# Antibody Fv design against Escherichia coli acyl carrier protein

Target, acyl carrier protein (residues written without a prefix): MVNREIVMDYILSCLQDLVENGVEIKPDSDLVNDLGLESIKVMDLLMMLEYRFDISIPINILLDVKTPAQLMETLLPWLENK

Starting Fv (heavy chain H: and light chain L:, each numbered sequentially): VH: QVQLQQSGPELVRPGASVKMSCKASGYDFTKKILHWVKQRPGQALEWIGMINLDRGRATLNQKFRGKATLNVDKSSNTAYMQLSSLTSEDSAVYYCARLRKPNNYWGQGTTLTVSS VL: DIQMTQSPASLSASVGETVTITCRASENILNLLTWYQQKQGKSPQLLVYNSNNLGEGVPSRFSGSGSGTQFSLKINSLQPEDFGGYFCQHSYNLPPTFGGGTKLEVK

Folding the sequences together gives this model.
Amino acid sequence: MVNREIVMDYILSCLQDLVENGVEIKPDSDLVNDLGLESIKVMDLLMMLEYRFDISIPINILLDVKTPAQLMETLLPWLENK
Amino acid sequence: QVQLQQSGPELVRPGASVKMSCKASGYDFTKKILHWVKQRPGQALEWIGMINLDRGRATLNQKFRGKATLNVDKSSNTAYMQLSSLTSEDSAVYYCARLRKPNNYWGQGTTLTVSS
Amino acid sequence: DIQMTQSPASLSASVGETVTITCRASENILNLLTWYQQKQGKSPQLLVYNSNNLGEGVPSRFSGSGSGTQFSLKINSLQPEDFGGYFCQHSYNLPPTFGGGTKLEVK
């Protein structure tokens, strides 16, 4: 059973590693505009998530994701379908 | 039956490069992460990195950047690892593995000996 | 990187004895710890995943426990085939890291 809090905490932790020091990271932060993530860093985030949760994520389901909260909500069905 | 078949042992000189392979058969590649692991006698295993076999994207342990390069040939379901600028510290058994739950699948290992 | 500290490094025991091996993580890894067995010259084999779940086909004399930073593998009533190497690995984040291993030898 995948806990939503655990998923959100991991996403935020991964972003700490990917985002410049000193940038505040919140569940509603815009990944591009607030956090400055480029597409290659988003792919690194994806691999971190795929590894941790033992899943394969089709990139097309992420097209409209702009925030960590949206990322979590989009991933939850995939995490529960294991 | 899932199998990971690795290439045979290598004996190489310092400063050379080597390329070893890991051919996957008998399993569903829709879950596509393959790992590479180094084992030296008397030391803890070290994770070298992983590669997504569909996208060909690799992530390396920082310790192995500049040392290891991971690639995949999708048409043959074969992953490759190249090690460069070899030294005696690179002598080890190298494994490819699917590190999944509840089952892991490991190749048989490739022994690399770096000797002058 | 998360450090995995495994003890003891070696252990001598007789068939029928019960032994315990431990791993400590330098950070909280939840329950995301795997135990492996490795016989001389062979690939590792999964024993326990997520701290306390037996891998497929693993005898019930093996059990794992722990969470957070402290984990144990227990082997009840040792059998001749249980002698060999054992090590832990966390799967909490990248890079996954491994304990230094335990050689379990017949007394």

Every structure and outcome here is computed, and no binding has been measured.

## L:Leu94Phe/L:Pro96Ser

This mutant ranks far lower than the starting design. Both swaps are in CDR-L3, where L:Leu94 rests against Met48 and Tyr51 on a target helix and L:Pro96 also meets Tyr51. The mutant cannot be placed reliably on the target. A bulkier ring and the loss of a rigid proline could each disturb the fit around Tyr51.

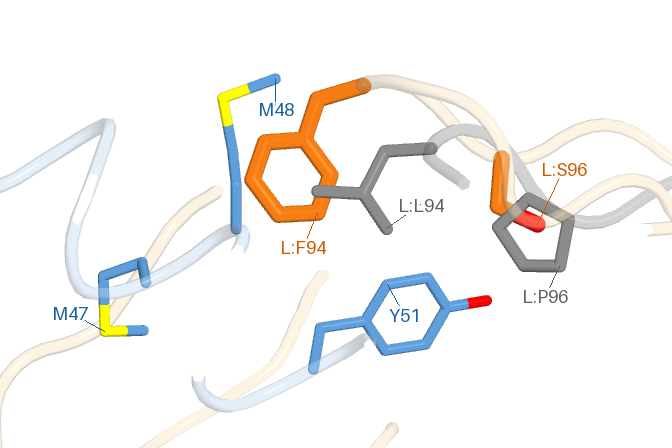
L:Leu94Phe/L:Pro96Ser near Met47, Met48 and Tyr51, with old side chains in gray, new ones in orange and target residues in blue. In every panel, a dashed line is a polar contact in that particular model; the text goes by what most predictions agree on, which may be fewer bonds.

## H:His35Leu

H:His35Leu is predicted to diminish binding. The CDR-H1 histidine lies against Tyr51, and with leucine no dependable pose emerges. The flat, polar ring may suit the tyrosine in a way that a branched hydrocarbon does not.

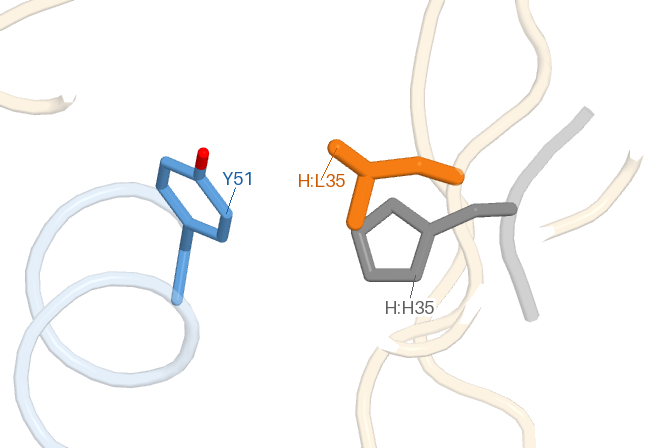
H:His35Leu beside Tyr51.

## H:Thr30Ser/H:Arg55Leu

Together these swaps rank much lower. H:Thr30 in CDR-H1 makes a backbone hydrogen bond to Ser56, while H:Arg55 in CDR-H2 lies along Met43 and forms a salt bridge with Glu50. The mutant's position on the target is uncertain. Serine keeps the backbone groups but leucine cannot keep the salt bridge, so the arginine is the likelier loss, though it is not tested alone.

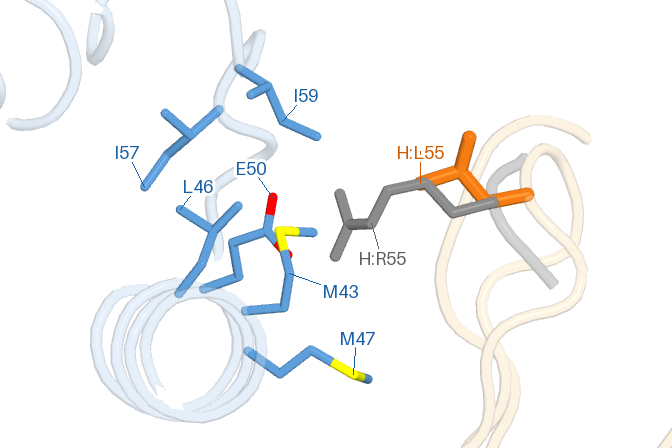
H:Arg55Leu laid onto the earlier design's pose, with Met43, Leu46, Met47, Glu50, Ile57 and Ile59.

## H:Arg57His/H:Lys101Thr/L:Tyr92Leu

This mutant ranks higher and becomes the working design. In CDR-H2, H:Arg57 gives up its salt bridge with Asp44 and its packing against Ile40 and Met47, and the histidine only grazes Met43 and Met47. H:Thr101 in CDR-H3 brushes Asp54, as the lysine does.

In CDR-L3, L:Tyr92's contact with Arg52 gives way to a backbone hydrogen bond from L:Leu92 to Tyr10. H:Ile33 also settles against Glu50. Smaller side chains may let the Fv seat better, but no single swap can take the credit.

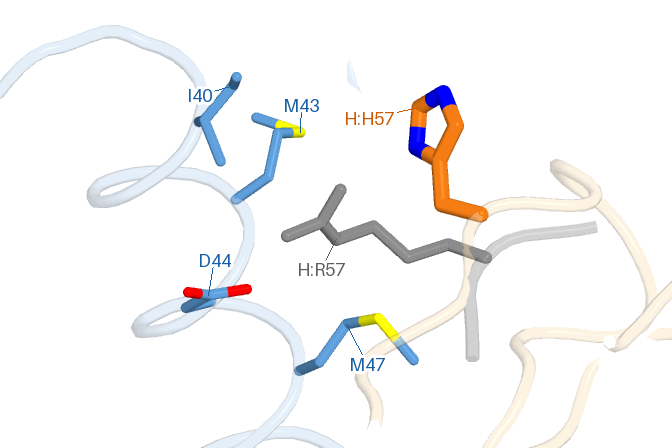
H:Arg57His with Ile40, Met43, Asp44 and Met47.

## H:His57Tyr/L:Leu30Tyr

The pair ranks lower than the working design. H:Tyr57 sits more firmly against Met43 than the histidine does, and neither residue at L:30 in CDR-L1 holds a lasting contact. Elsewhere, L:Ser91 loses its contact with Tyr51, so a local gain may come at the expense of the fit across the interface.

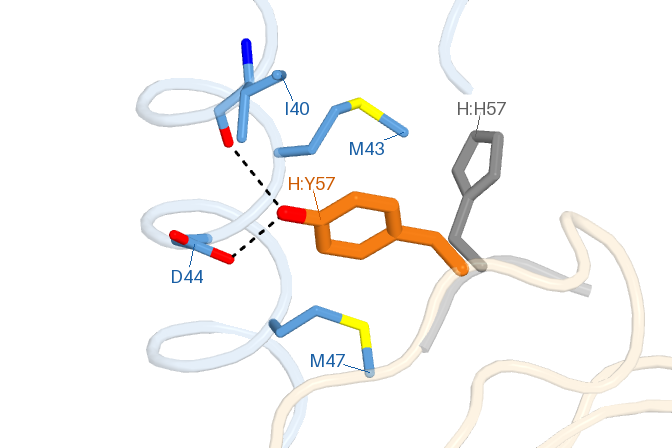
H:His57Tyr with Ile40, Met43, Asp44 and Met47.

## H:Lys31Ser/H:Asn52Ser

These two serines are predicted to boost binding, and both join the working design. H:31 in CDR-H1 only skims Ser56 with either residue. In CDR-H2, H:Ser52 keeps the asparagine's contact with Met47 but loses its hydrogen bond to Glu50. Meanwhile H:His57 closes in on Ile40, Asp44 and Met47. One possibility is that a shorter side chain at H:52 lets the loop approach this helix, though the swaps are not separated.

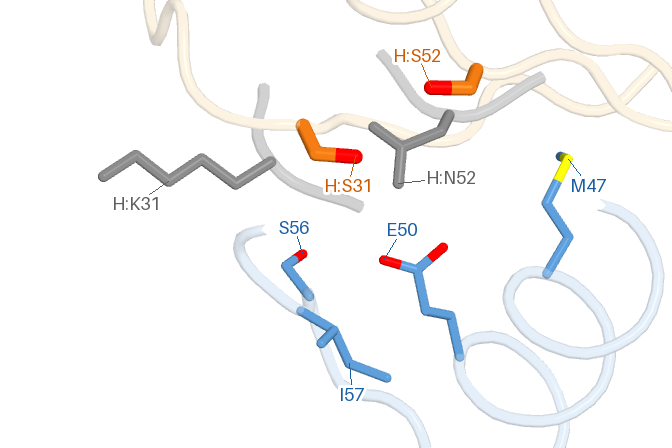
H:Asn52Ser and H:Lys31Ser with Met47, Glu50, Ser56 and Ile57.

## H:Arg55Asp/L:Leu30Ser/L:Leu32Tyr

Predicted binding is sharply diminished in this mutant. H:Asp55 loses the Glu50 salt bridge and hardly reaches Met43. In CDR-L1, L:Ser30 drops a faint contact with Arg52, while L:Tyr32 keeps the leucine's packing against Arg52 and adds a hydrogen bond to it. The contacts of H:Ser52 with Met47 and of H:Arg100 with Ile55 also go. A negative charge near Glu50 is a plausible cause, consistent with the earlier mutant that lacks H:Arg55.

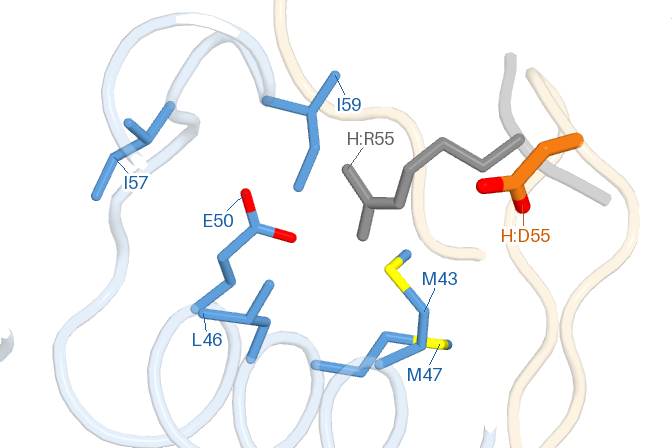
H:Arg55Asp with Met43, Leu46, Met47, Glu50, Ile57 and Ile59.

## L:Asn31Asp

With L:Asn31Asp the design ranks higher, and the swap is carried forward. Neither residue at this CDR-L1 position keeps a consistent contact with the target, and packing loosens between H:Ser52 and Met47 and between H:His57 and Asp44. The contacts do not explain the gain, though the added charge could act at a distance or on the loop's shape.

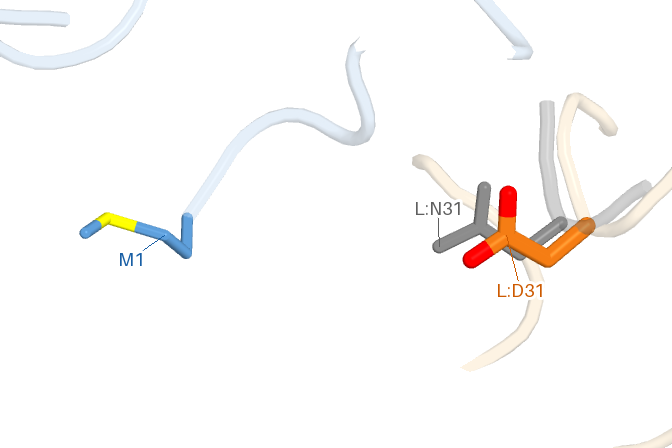
L:Asn31Asp with the target's Met1.

## H:His57Tyr

On its own, H:His57Tyr ranks far lower. The histidine now lies against Ile40, Met43 and Met47 and hydrogen-bonds to Asp44. Tyrosine keeps all of this and adds a hydrogen bond to the Ile40 backbone. New contacts also join H:Ser31 to Asp54, H:Ser52 to Met47 and L:Leu32 to Tyr10.

However, H:Thr30 loses its bond to Ser56, and H:Arg100 in CDR-H3 loses both its bond to the Asp54 backbone and its contact with Ile55. The longer ring may lever the heavy chain away from this target loop.

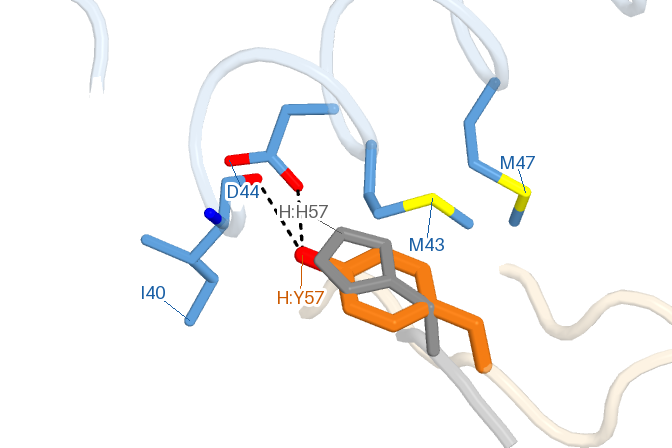
H:His57Tyr alongside Ile40, Met43, Asp44 and Met47.

## H:Leu99Asn/L:Asn93Thr/L:Leu94Trp

The three swaps are predicted to diminish binding greatly. H:Leu99 in CDR-H3 only grazes Asp54, whereas the asparagine meets Tyr51 and hydrogen-bonds to it. The light contacts of L:93 move from Tyr10 and Tyr51 to Ser13 and Asp17. L:Trp94 keeps Tyr51, reaches Met48 and Asp17, and hydrogen-bonds to Tyr10 and, through backbone, to Asp17. H:Met50 gains Met48.

Against this, H:Arg100 loses its salt bridge and backbone bond with Asp54, and its contact with Ile55. The new contacts apparently do not make up for a weaker hold on that loop.

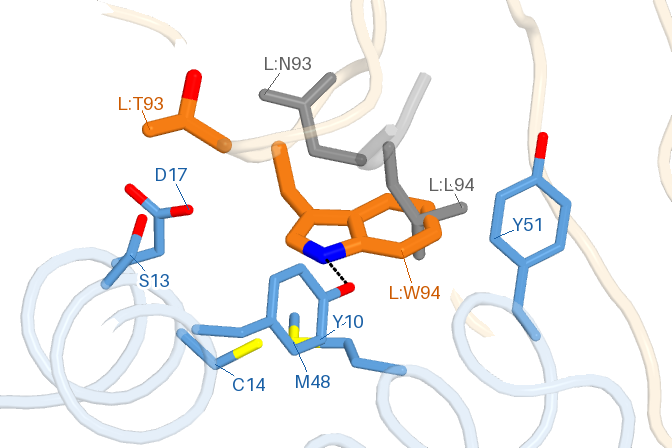
L:Leu94Trp and L:Asn93Thr with Tyr10, Ser13, Cys14, Asp17, Met48 and Tyr51.

## H:Thr30Gln

H:Thr30Gln ranks about level with the working design, which keeps its threonine. Both residues make the same backbone hydrogen bond to Ser56, which probably explains why the side chain matters little here.

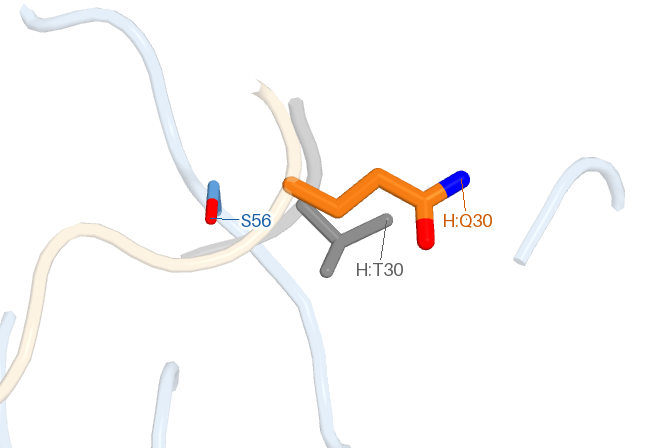
H:Thr30Gln beside Ser56.

## H:His57Tyr/L:Asn93Lys

This combination ranks much lower. L:Lys93 trades the asparagine's faint contacts with Tyr10 and Tyr51 for a salt bridge with Asp17. H:Tyr57 again bonds to Asp44 and the Ile40 backbone, and H:Ser52 regains Met47. The same H:Thr30 and H:Arg100 contacts vanish as with the tyrosine alone, suggesting that the new salt bridge does not offset the tyrosine's cost.

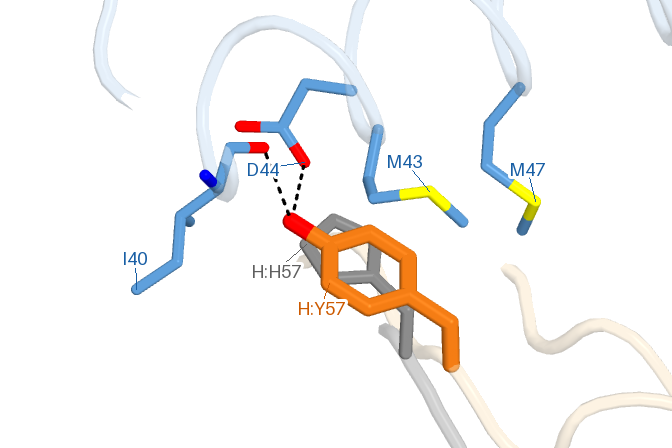
H:His57Tyr among Ile40, Met43, Asp44 and Met47.

## H:His57Asn/H:Thr59Tyr/H:Arg100Glu

The mutant is predicted to diminish binding, and it adopts a different pose. H:Asn57 holds none of the histidine's contacts. H:Thr59 in CDR-H2 skims Asp44 and Met47, while the tyrosine lies against Met48 and Tyr51. H:Arg100's network with Asp54, Ile55 and Ser56 is replaced by a salt bridge from H:Glu100 to Lys41. Reversing the charge opposite Asp54 may help drive the move.

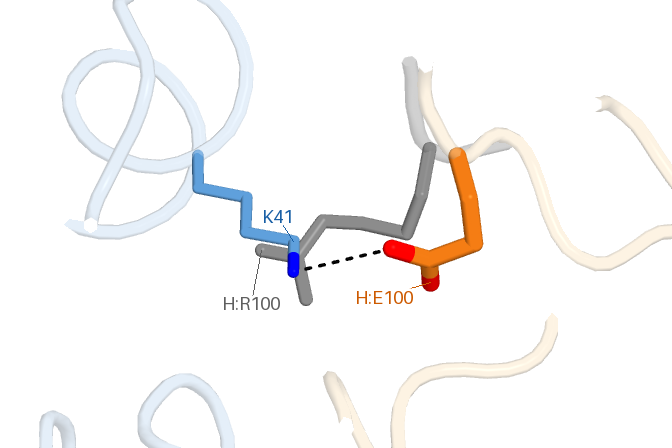
H:Arg100Glu with Lys41, the old binder laid onto the new pose.

## L:Pro96Arg

L:Pro96Arg ranks far lower. The proline sits against Tyr51, and the arginine mutant yields no trustworthy pose. As with the earlier mutant carrying serine here, the result suggests a need for proline's compact, nonpolar ring or for the loop shape it imposes.

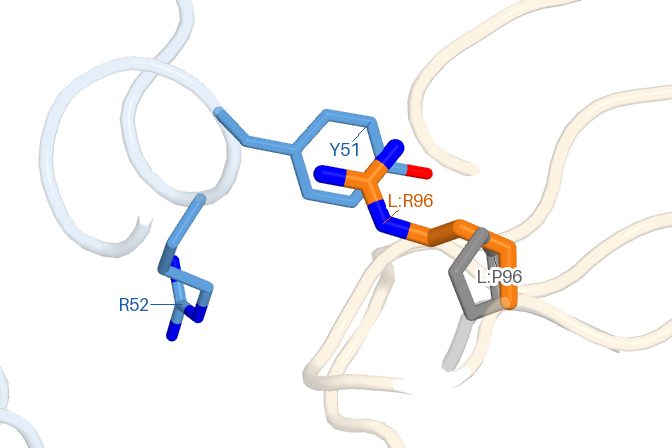
L:Pro96Arg laid onto the earlier design's pose, with Tyr51 and Arg52.

## L:Ser91Asn/L:Leu94Gln

These CDR-L3 swaps are predicted to diminish binding markedly. L:Asn91 still meets Tyr51, as the serine does, but L:Gln94 only brushes Met48 and Tyr51, giving up the leucine's close fit with the tyrosine. Polar amides may be a poor match for this largely nonpolar patch.

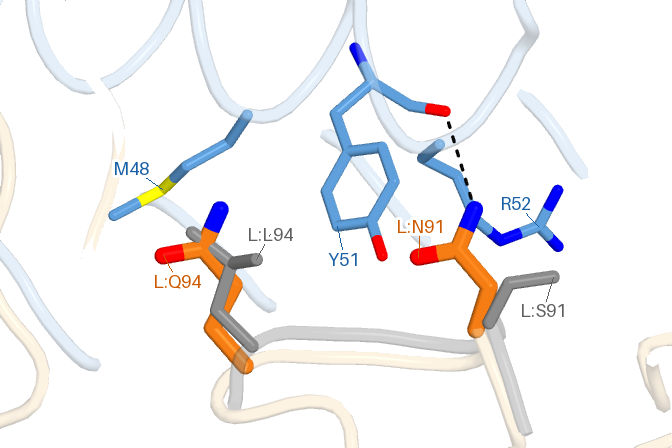
L:Ser91Asn and L:Leu94Gln with Met48, Tyr51 and Arg52.

## H:Ser31Thr/L:Gln89Trp/L:Ser91Trp

This mutant ranks much lower, and its pose shifts. In CDR-L3, L:Trp89 loses the glutamine's hydrogen bond to Tyr51 and scarcely meets it. L:Trp91 keeps Tyr51 and adds Arg52 and a backbone bond to Tyr10. The faint contacts of H:31 move from Ser56 to Glu50, Asp54 and Ile55.

H:Thr59, H:Leu99 and L:Leu32 gain contacts, but H:Met50 leaves Tyr51 and H:Arg100 loses Ile55 and the Asp54 backbone. Two large rings probably overfill the space around Tyr51.

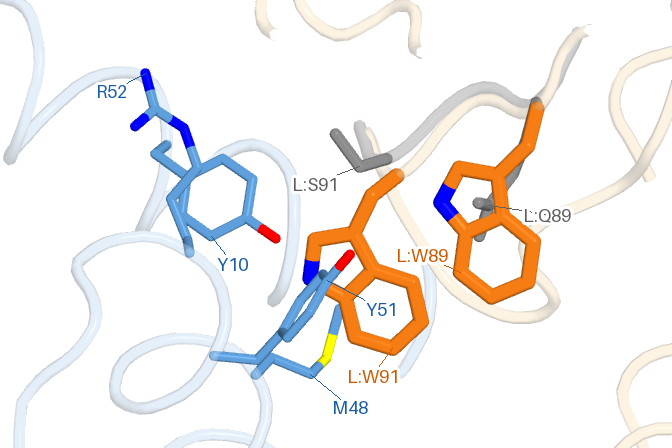
L:Ser91Trp and L:Gln89Trp with Tyr10, Met48, Tyr51 and Arg52, the old binder laid onto the new pose.

## L:Leu92Gln/L:Asn93Lys

The two swaps rank lower. In the working design L:Leu92 makes a backbone hydrogen bond with Arg52, which glutamine keeps while adding a side-chain bond. L:Lys93 merely grazes Tyr10, losing the asparagine's slight contact with Tyr51 and forming no salt bridge with Asp17. The contacts offer no clear reason for the drop.

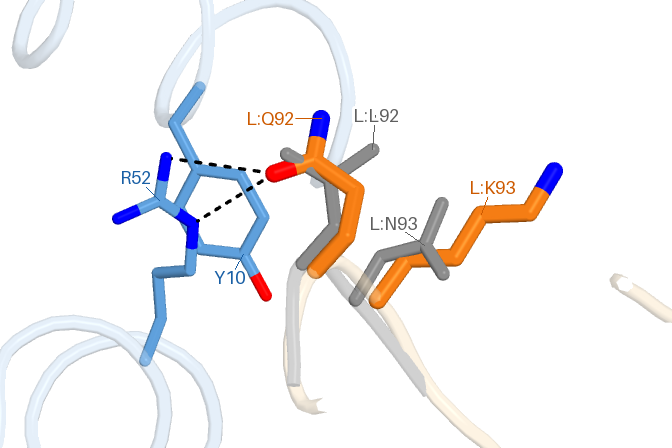
L:Leu92Gln and L:Asn93Lys with Tyr10 and Arg52.

## Final design

The best design carries H:Lys31Ser/H:Asn52Ser/H:Arg57His/H:Lys101Thr/L:Asn31Asp/L:Tyr92Leu. It ranks far higher than the start, and its interface is predicted with moderate confidence.

Final Fv: VH: QVQLQQSGPELVRPGASVKMSCKASGYDFTSKILHWVKQRPGQALEWIGMISLDRGHATLNQKFRGKATLNVDKSSNTAYMQLSSLTSEDSAVYYCARLRTPNNYWGQGTTLTVSS VL: DIQMTQSPASLSASVGETVTITCRASENILDLLTWYQQKQGKSPQLLVYNSNNLGEGVPSRFSGSGSGTQFSLKINSLQPEDFGGYFCQHSLNLPPTFGGGTKLEVK

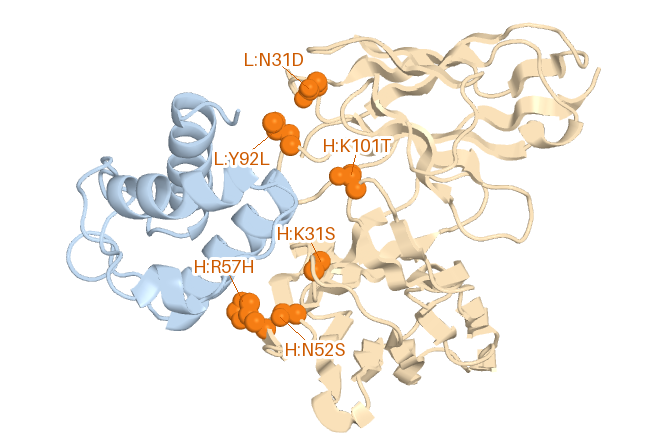
The final complex, with the target in pale blue, the binder in pale orange and side chains that differ from the start as orange spheres.

## What the target wants

The predictions favor a close-fitting pocket for Tyr51, lined by H:His35, H:Met50, L:Ser91, L:Leu94 and L:Pro96, with a hydrogen bond from L:Gln89. Single swaps support the histidine and the proline, and combined swaps suggest avoiding both extra bulk and extra polarity on the CDR-L3 side. Next door, Arg52 meets L:Leu32 and the backbone of L:Leu92.

They also favor arginines facing the acidic residues Glu50 and Asp54, at H:55 and H:100, although neither is tested alone. The Asp54 to Ser56 loop is held by H:Arg100, by hydrogen bonds from H:Thr101 and by the backbone of H:30, where threonine and glutamine do equally well. Several of the lowest-ranking mutants loosen this hold while gaining contacts elsewhere.

Along Ile40, Met43, Asp44 and Met47, the favored residue at H:57 is histidine, a modest ring that can both pack and hydrogen-bond, and tyrosine is one to avoid. H:Ile33 adds nonpolar contact with Met47 and Glu50. The serines at H:31 and H:52 are favored as a pair, and aspartate is favored at L:31 without any steady contact. Overall, the predictions favor side chains that preserve the fit at Tyr51 and the Asp54 loop over larger ones that simply touch more of the target.